# Tuning a nanobody against a bacterial pleckstrin homology domain protein

The target was a bacterial pleckstrin homology domain-containing protein from Actinomycetes.

Target sequence: MSEFALRYETWFRLPAVLLGMGPGVSGVTVGAAGVTVRMGWVFRAEIPLSSITSAGSDGGRVGGWGVHGFGGRWLVNGSSRGLVRLRIEPDARAAVLLVPVRLRELRISVEQPQALLAALGRPA

Starting nanobody (numbered sequentially, not by an antibody scheme): QLQLVESGGGLVQAGGSLRLSCTASGSTIMMGWFRQGPGKEREFVAVILTGSGNTYYVDSVKGRFTISRDNAKNTLYLQMNSLKSEDTAVYYCAAVPAGLNVGFYWGKGTRVTVSS

Co-folded model of the target and the binder:
């Protein structure tokens, strides 16, 4: 079981902590049953490994910090750097503020994106 | 979605005061001010929690800046006193909306220039 820290910009850390989304309560866990993603009390997803149809580095821009999404596509980030994109089929179950949402694409900022990809069995 | 419109920026002499305003188009759970000086990265200035009214400031502005909010007008303020040249920046209003998108939305910013 491997754990990966989310990446946060320095200016975002205090606001994230105040929202209950700080580094100390957030992370990605990769285990035999699948991938668990948490950003504090705000976002949680459990993604079966068999449902991840692609995973890779994401060089795209972000329009926000925190948890943003609609239509099964979610951005969960504390930084514009270190982004990893997962495509998921069938949709995984996730929750935002305990409200169930569907998850077919996830973009997440992590401190070690290449290590996360390796843990998912993908080339760096 | 959430719209944020800042106003009140301008040119002011060191030691002077300026009040920034920001109107939000919808309900928020947190609002705040951030700034970006010339050639610098964005910096946290102050936030206010909409429910409790609790405020938090970066150390460099404590005692000089006051963040406040008028709930009836859905308007955020930043009173900036004892301004210094290092306070020169574009000031961005930011807010976290009520709802499932828990993260900051930003205004276009308002420029503050503090002359010596």
């Amino acid at each position: 079981m491997s754990e990966f820290a989310l990446r946060y910009e320095t200016w975002f850390r205090l606001p994230a902590v105040l929202l209950g989304m700080g580094p100390g309560v957030s992370g990605v866990t990769v285990g035999a049953a699948g991938v668990t993603v948490r950003m504090g009390w705000v976002f949680r997803a459990e993604i079966p490994l068999s449902s991840i149809t692609s995973a890779g580095s994401d060089g795209g821009r972000v329009g926000g910090w925190g948890v943003h999404g609609f239509g099964g596509r979610w951005l969960v980030n504390g930084s514009s750097r270190g982004l990893v994109r997962l495509r998921i089929e069938p949709d995984a179950r996730a929750a935002v503020l305990l409200v169930p949402v569907r998850l077919r694409e996830l973009r997440i900022s992590v401190e070690q994106p290449q290590a996360l990809l390796a843990a998912l069995g993908r080339p760096a | 979605q959430l719209q944020l419109v800042e106003s009140g920026g301008g040119l002011v002499q060191a030691g002077g005061s300026l009040r920034l305003s920001c109107t939000a188009s919808g309900s928020t759970i947190m609002m705040g001010w951030f700034r970006q000086g010339p050639g610098k990265e964005r910096e946290f200035v102050a936030v206010i929690l909409t429910g409790s009214g609790n405020t938090y400031y970066v150390d460099s502005v404590k005692g000089r800046f006051t963040i406040s909010r008028d709930n009836a007008k859905n308007t955020l303020y930043l009173q900036m006193n004892s301004l210094k040249s290092e306070d020169t920046a574009v000031y961005y209003c930011a807010a976290v909306p009520a709802g499932l998108n828990v993260g900051f939305y930003w205004g276009k910013g308002t420029r503050v220039t503090v002359s010596s």

All structures and outcomes here were computed, so every verdict on affinity is a prediction rather than a measurement.

## 1. L100I and F104M

Binder L100 touched target V96 and V99, while binder F104 lay against target F12 and P15 and shared a backbone hydrogen bond with W65. The pair was predicted to be neutral, so the starting design remained the current lead. Both replacements kept those contacts, and binder M30 gained target P15. These sites apparently tolerated other hydrophobic shapes.

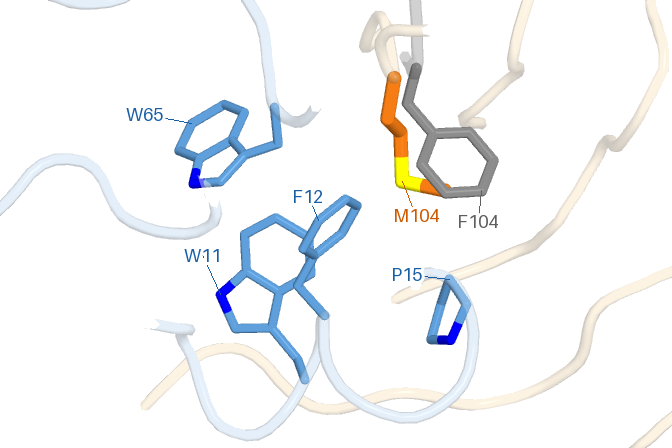
F104M beside target W11, F12, P15 and W65, with the old side chain gray, the new one orange and target residues blue. These views use one predicted model apiece and draw its polar contacts as dashes; some don't hold up in repeat predictions, and the text doesn't count them.

## 2. Y56W and V102R

Binder Y56 rested on target L18. Binder V102 sat among target M21, V42 and L97, its backbone hydrogen-bonded to that of V67. The changes were expected to reduce affinity and were dropped. No reliable binding arrangement emerged. Burying a charge among hydrophobic residues was a plausible problem, though the tryptophan may also have contributed.

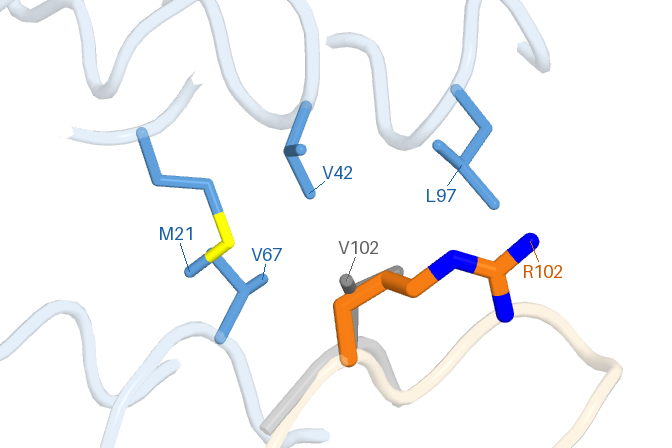
V102R with target M21, V42, V67 and L97.

## 3. I29W and Y105F

Binder I29 grazed target L19, and binder Y105 leaned on target H68. This variant was predicted to be deleterious and was set aside. The modelled complex was too uncertain to show whether the added bulk or the missing hydroxyl mattered more.

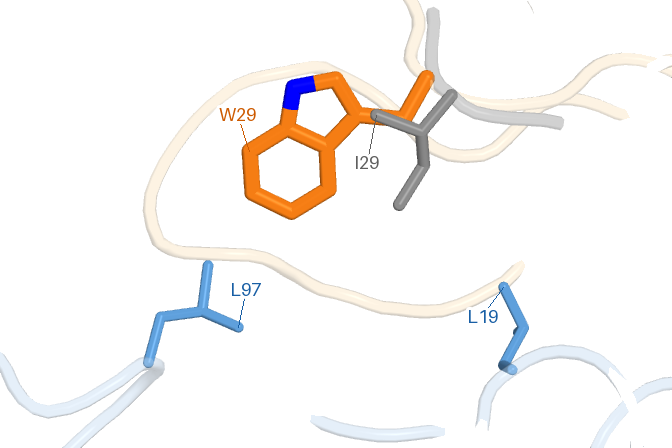
I29W near target L19 and L97.

## 4. F104M and Y105H

Binder F104 contacted target F12, P15 and the W65 backbone, and binder Y105 met target H68. Together the changes were expected to enhance affinity, and this became the current lead.

Those contacts persisted, while binder M30 gained target P15 and binder W106 gained target W65. Smaller side chains may have let the loop settle closer. F104M had also appeared in the neutral first variant, hinting at a role for histidine, but neither change was tested alone.

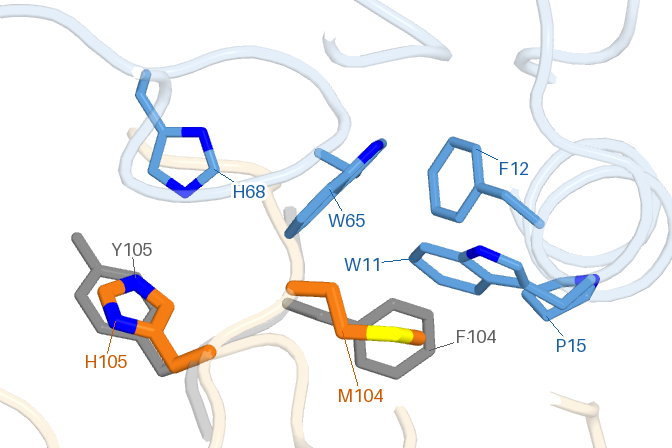
F104M and Y105H with target W11, F12, P15, W65 and H68.

## 5. M30Y and G99Q

Binder M30 nestled against P15, L18 and L19 on a helical stretch of the target, and binder G99 brushed target L97. The predicted effect was strongly deleterious, leaving the current lead unchanged. The binder could not be placed with confidence. A rigid ring may have fitted poorly where methionine could flex, or the loop may have needed glycine's conformational freedom.

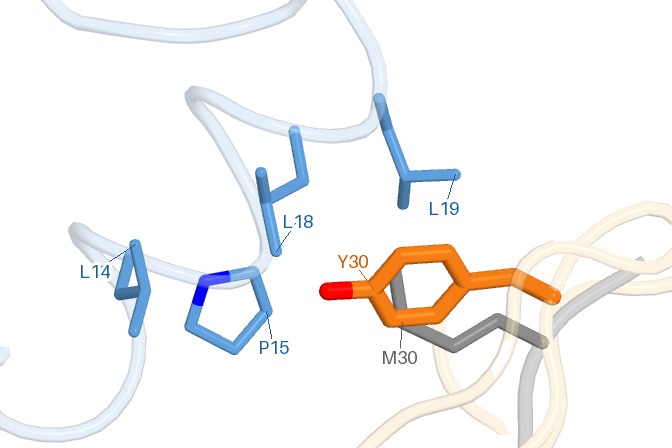
M30Y alongside target L14, P15, L18 and L19.

## 6. V102I and G103L

Binder V102 occupied the target's M21, V42 and L97 pocket, while binder G103 only skimmed target W65 through H68. This combination was expected to reduce affinity and was not kept.

I102 retained valine's contacts and backbone bond, and L103 reached target G64, W65, G66 and H68. The contacts alone did not explain the setback, although isoleucine's extra carbon might have crowded the pocket.

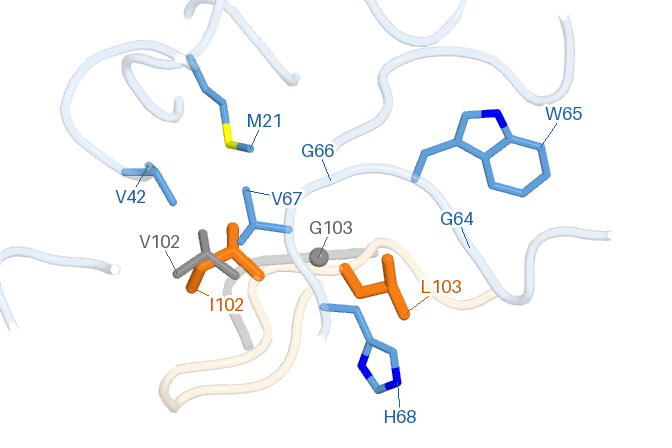
V102I and G103L with target M21, V42 and G64 through H68.

## 7. M30Y and G103T

Binder M30 touched target P15, L18 and L19, and binder G103 lay lightly over target W65 through H68. The variant was expected to reduce affinity sharply and was discarded. It gave no trustworthy complex. Both variants containing M30Y had now fared badly, casting suspicion on tyrosine without isolating it.

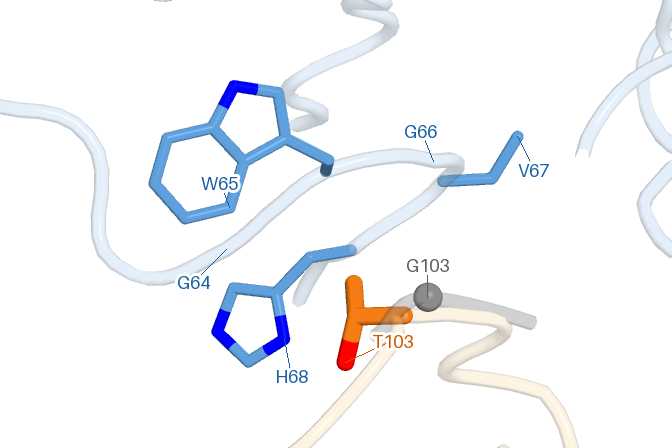
G103T beside target G64 through H68.

## 8. Y56R and N101T

Binder Y56 contacted target L18, and binder N101 hydrogen-bonded to the backbone of target G69. These changes were predicted to be highly deleterious, so the current lead stood. The new contacts could not be assigned reliably. Threonine's hydroxyl may have fallen short of G69, and charged arginine may have been a poor partner for leucine.

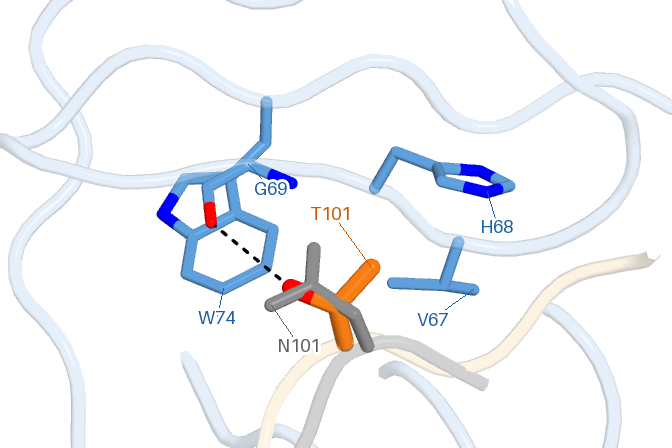
N101T with target V67, H68, G69 and W74.

## 9. V102L

Binder V102 fitted between target M21, V42 and L97 and paired with the V67 backbone. This single change was expected to reduce affinity greatly, and valine stayed.

No dependable binding geometry was found. Since leucine is also hydrophobic, size and shape were the likely issues. Valine is smaller, and its beta branching favors the extended backbone used in strand pairing. A tight pocket would also be consistent with the arginine and isoleucine variants.

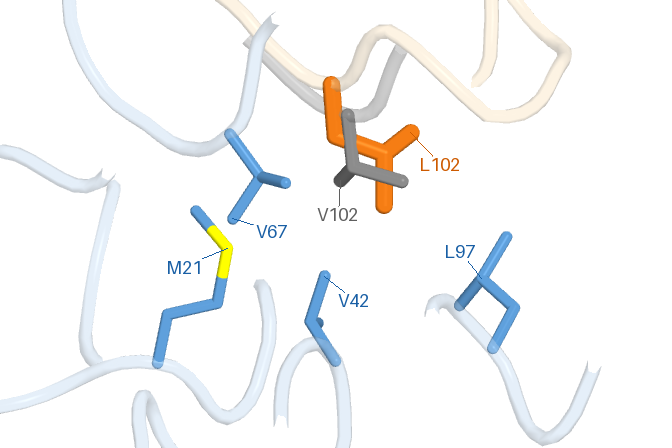
V102L among target M21, V42, V67 and L97.

## 10. L100M and G103F

Binder L100 lay against target V96 and V99, while binder G103 made only glancing contact with target W65 through H68. The pair was predicted to be strongly beneficial and joined M104 and H105 in the current lead.

M100 kept both valine contacts. F103 spread across target G63 through H68 and reached L75. Glycine-rich loops leave their backbone accessible, which probably gave the flat ring a broad surface to cover. That made F103 the likelier contributor, though M100's share was not separated.

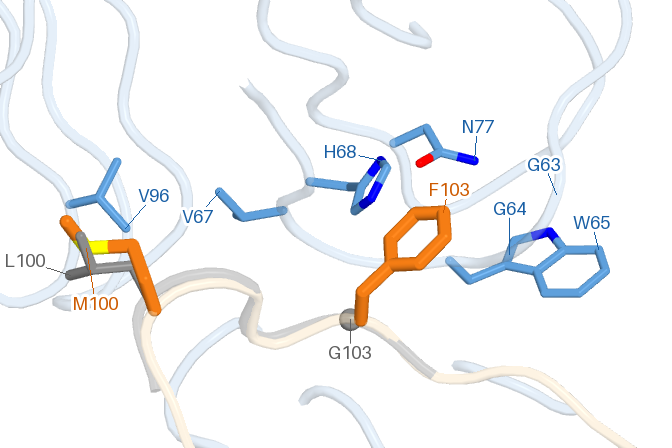
G103F and L100M with target G63, G64, W65, V67, H68, N77 and V96.

## 11. V47I and Y56F

Binder V47 just reached target P15 and L18, and binder Y56 rested on L18. The predicted effect was neutral, and neither change was adopted. I47 engaged P15 and L18 more fully and F56 kept L18, but binder F44 lost target W11. The gain and loss may have cancelled, and the tyrosine hydroxyl seemed dispensable in this combination.

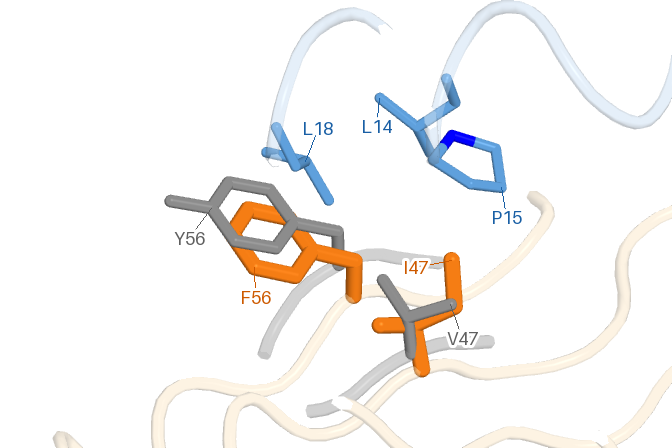
V47I and Y56F near target L14, P15 and L18.

## 12. Y56W

Binder Y56, which touched target L18, was now changed alone. Tryptophan was predicted to be deleterious, so tyrosine remained. W56 contacted target L14 as well as L18, so lost contact was not the explanation. The larger ring may simply have sat less comfortably than tyrosine or phenylalanine.

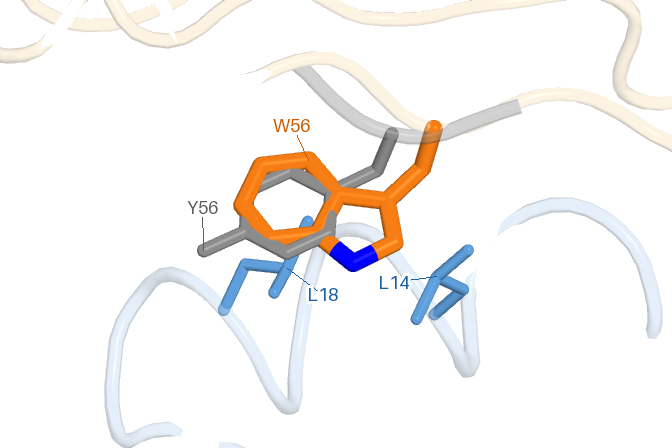
Y56W beside target L14 and L18.

## 13. F103S and M104F

Binder F103 covered target G63 through H68 and L75, while binder M104 met target F12, P15 and the W65 backbone. The variant was expected to reduce affinity substantially and was dropped.

F104 preserved methionine's contacts. S103 formed a hydrogen bond to the target W65 backbone but gave up the ring's packing. That was probably a poor trade, although restoring F104 could also have hurt.

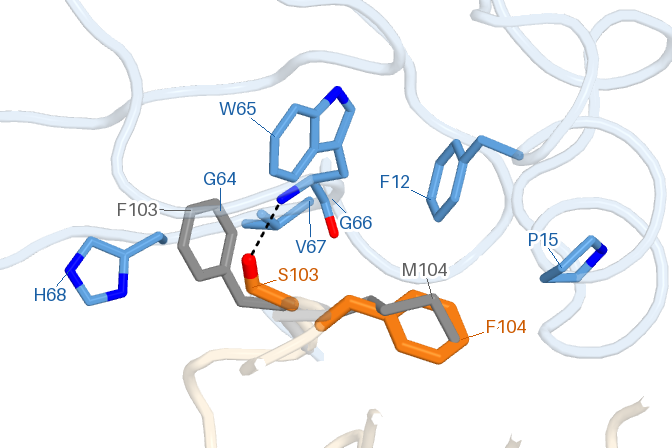
F103S and M104F with target F12, P15 and G64 through H68.

## 14. M104F and H105Y

These changes restored the starting residues. Binder M104 touched target F12 and P15 and bonded to the W65 backbone, while binder H105 by now only grazed target G63 and G64. The reversion was predicted to be strongly deleterious and was not retained.

F104 kept the same partners, and Y105 brushed target H68. Such small differences did not explain so large an effect, but the direction agreed with variant 4.

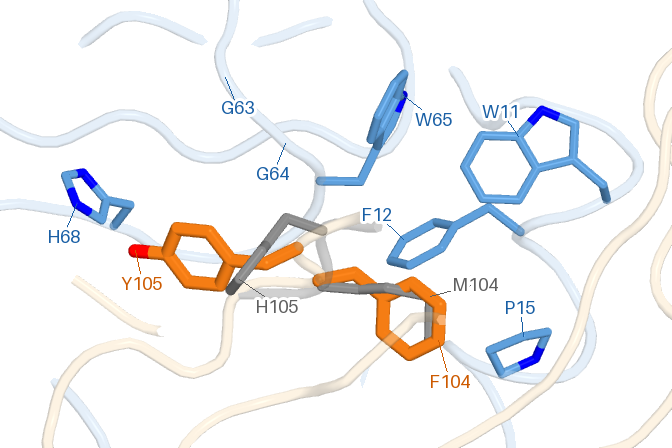
M104F and H105Y with target W11, F12, P15, G63, G64, W65 and H68.

## 15. N101Y and F103L

Binder N101 touched target H68 and bonded to the G69 backbone, and binder F103 spanned target G63 through H68 and L75. The changes were expected to reduce affinity markedly, so the current lead held.

Y101 kept the hydrogen bond and added packing against target G69 and W74. However, L103 lost target G63, V67 and L75, and binder M100 lost target V96 and V99. Leucine's smaller footprint, a loop shifted by tyrosine, or both could have been responsible.

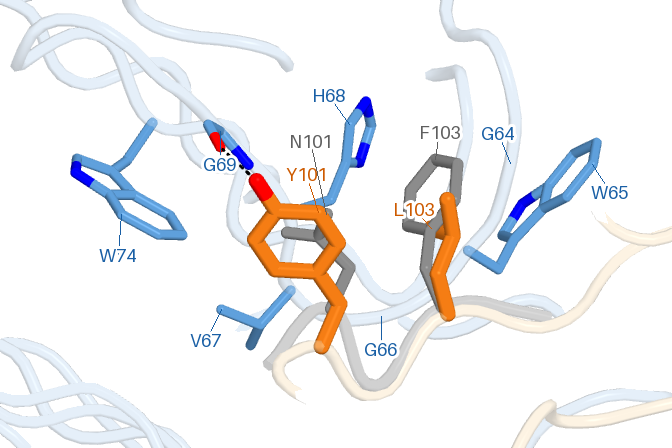
F103L and N101Y with target G64 through G69 and W74.

## 16. H105R

Binder H105 made faint contact with target G63 and G64. Arginine was predicted to be beneficial and was carried forward. R105 merely skimmed G63, so direct contacts did not account for the gain. A flexible, charged side chain may have suited this position at the edge of the interface.

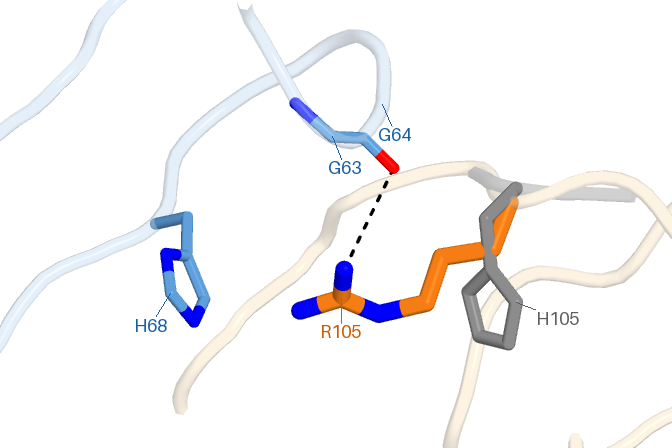
H105R near target G63, G64 and H68.

## The final design and what the target wanted

Variant 16 was the best overall, carrying L100M, G103F, F104M and Y105R relative to the start. Together these were expected to enhance affinity greatly, and the interface was modelled with confidence.

Final nanobody: QLQLVESGGGLVQAGGSLRLSCTASGSTIMMGWFRQGPGKEREFVAVILTGSGNTYYVDSVKGRFTISRDNAKNTLYLQMNSLKSEDTAVYYCAAVPAGMNVFMRWGKGTRVTVSS

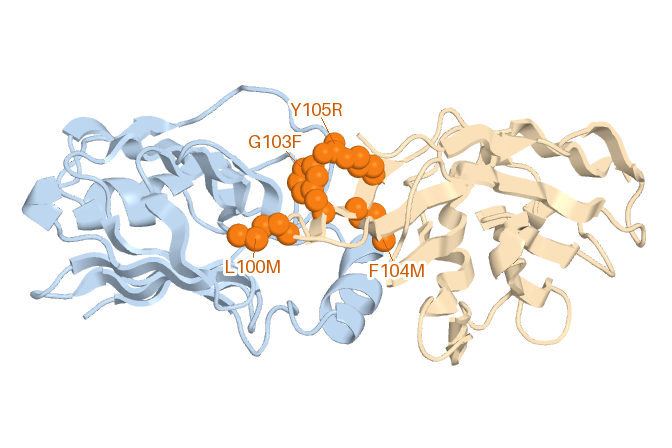
The final complex, with the target pale blue, the binder pale orange and side chains that differ from the start as orange spheres.

The predictions favored a largely hydrophobic CDR3 loop anchored by hydrogen bonds to the target's backbone, from binder N101 to G69, V102 to V67 and M104 to W65. Within that loop, they preferred compact valine at 102 for the target's M21, V42 and L97 pocket, and phenylalanine at 103 across the glycine-rich loop. Methionine served at 100, against target V96 and V99, and at 104, against F12 and P15. Arginine did best at the peripheral position 105.

The target's helical surface, from W11 to L19, was covered mainly by binder I29, M30, F34, F44, Y56 and W106, suggesting that these should stay hydrophobic or aromatic. The clearest changes to avoid were leucine at 102 and tryptophan at 56, each tested alone. Paired changes also argued against tyrosine at 30, replacing N101, shrinking F103, and restoring F104 together with Y105.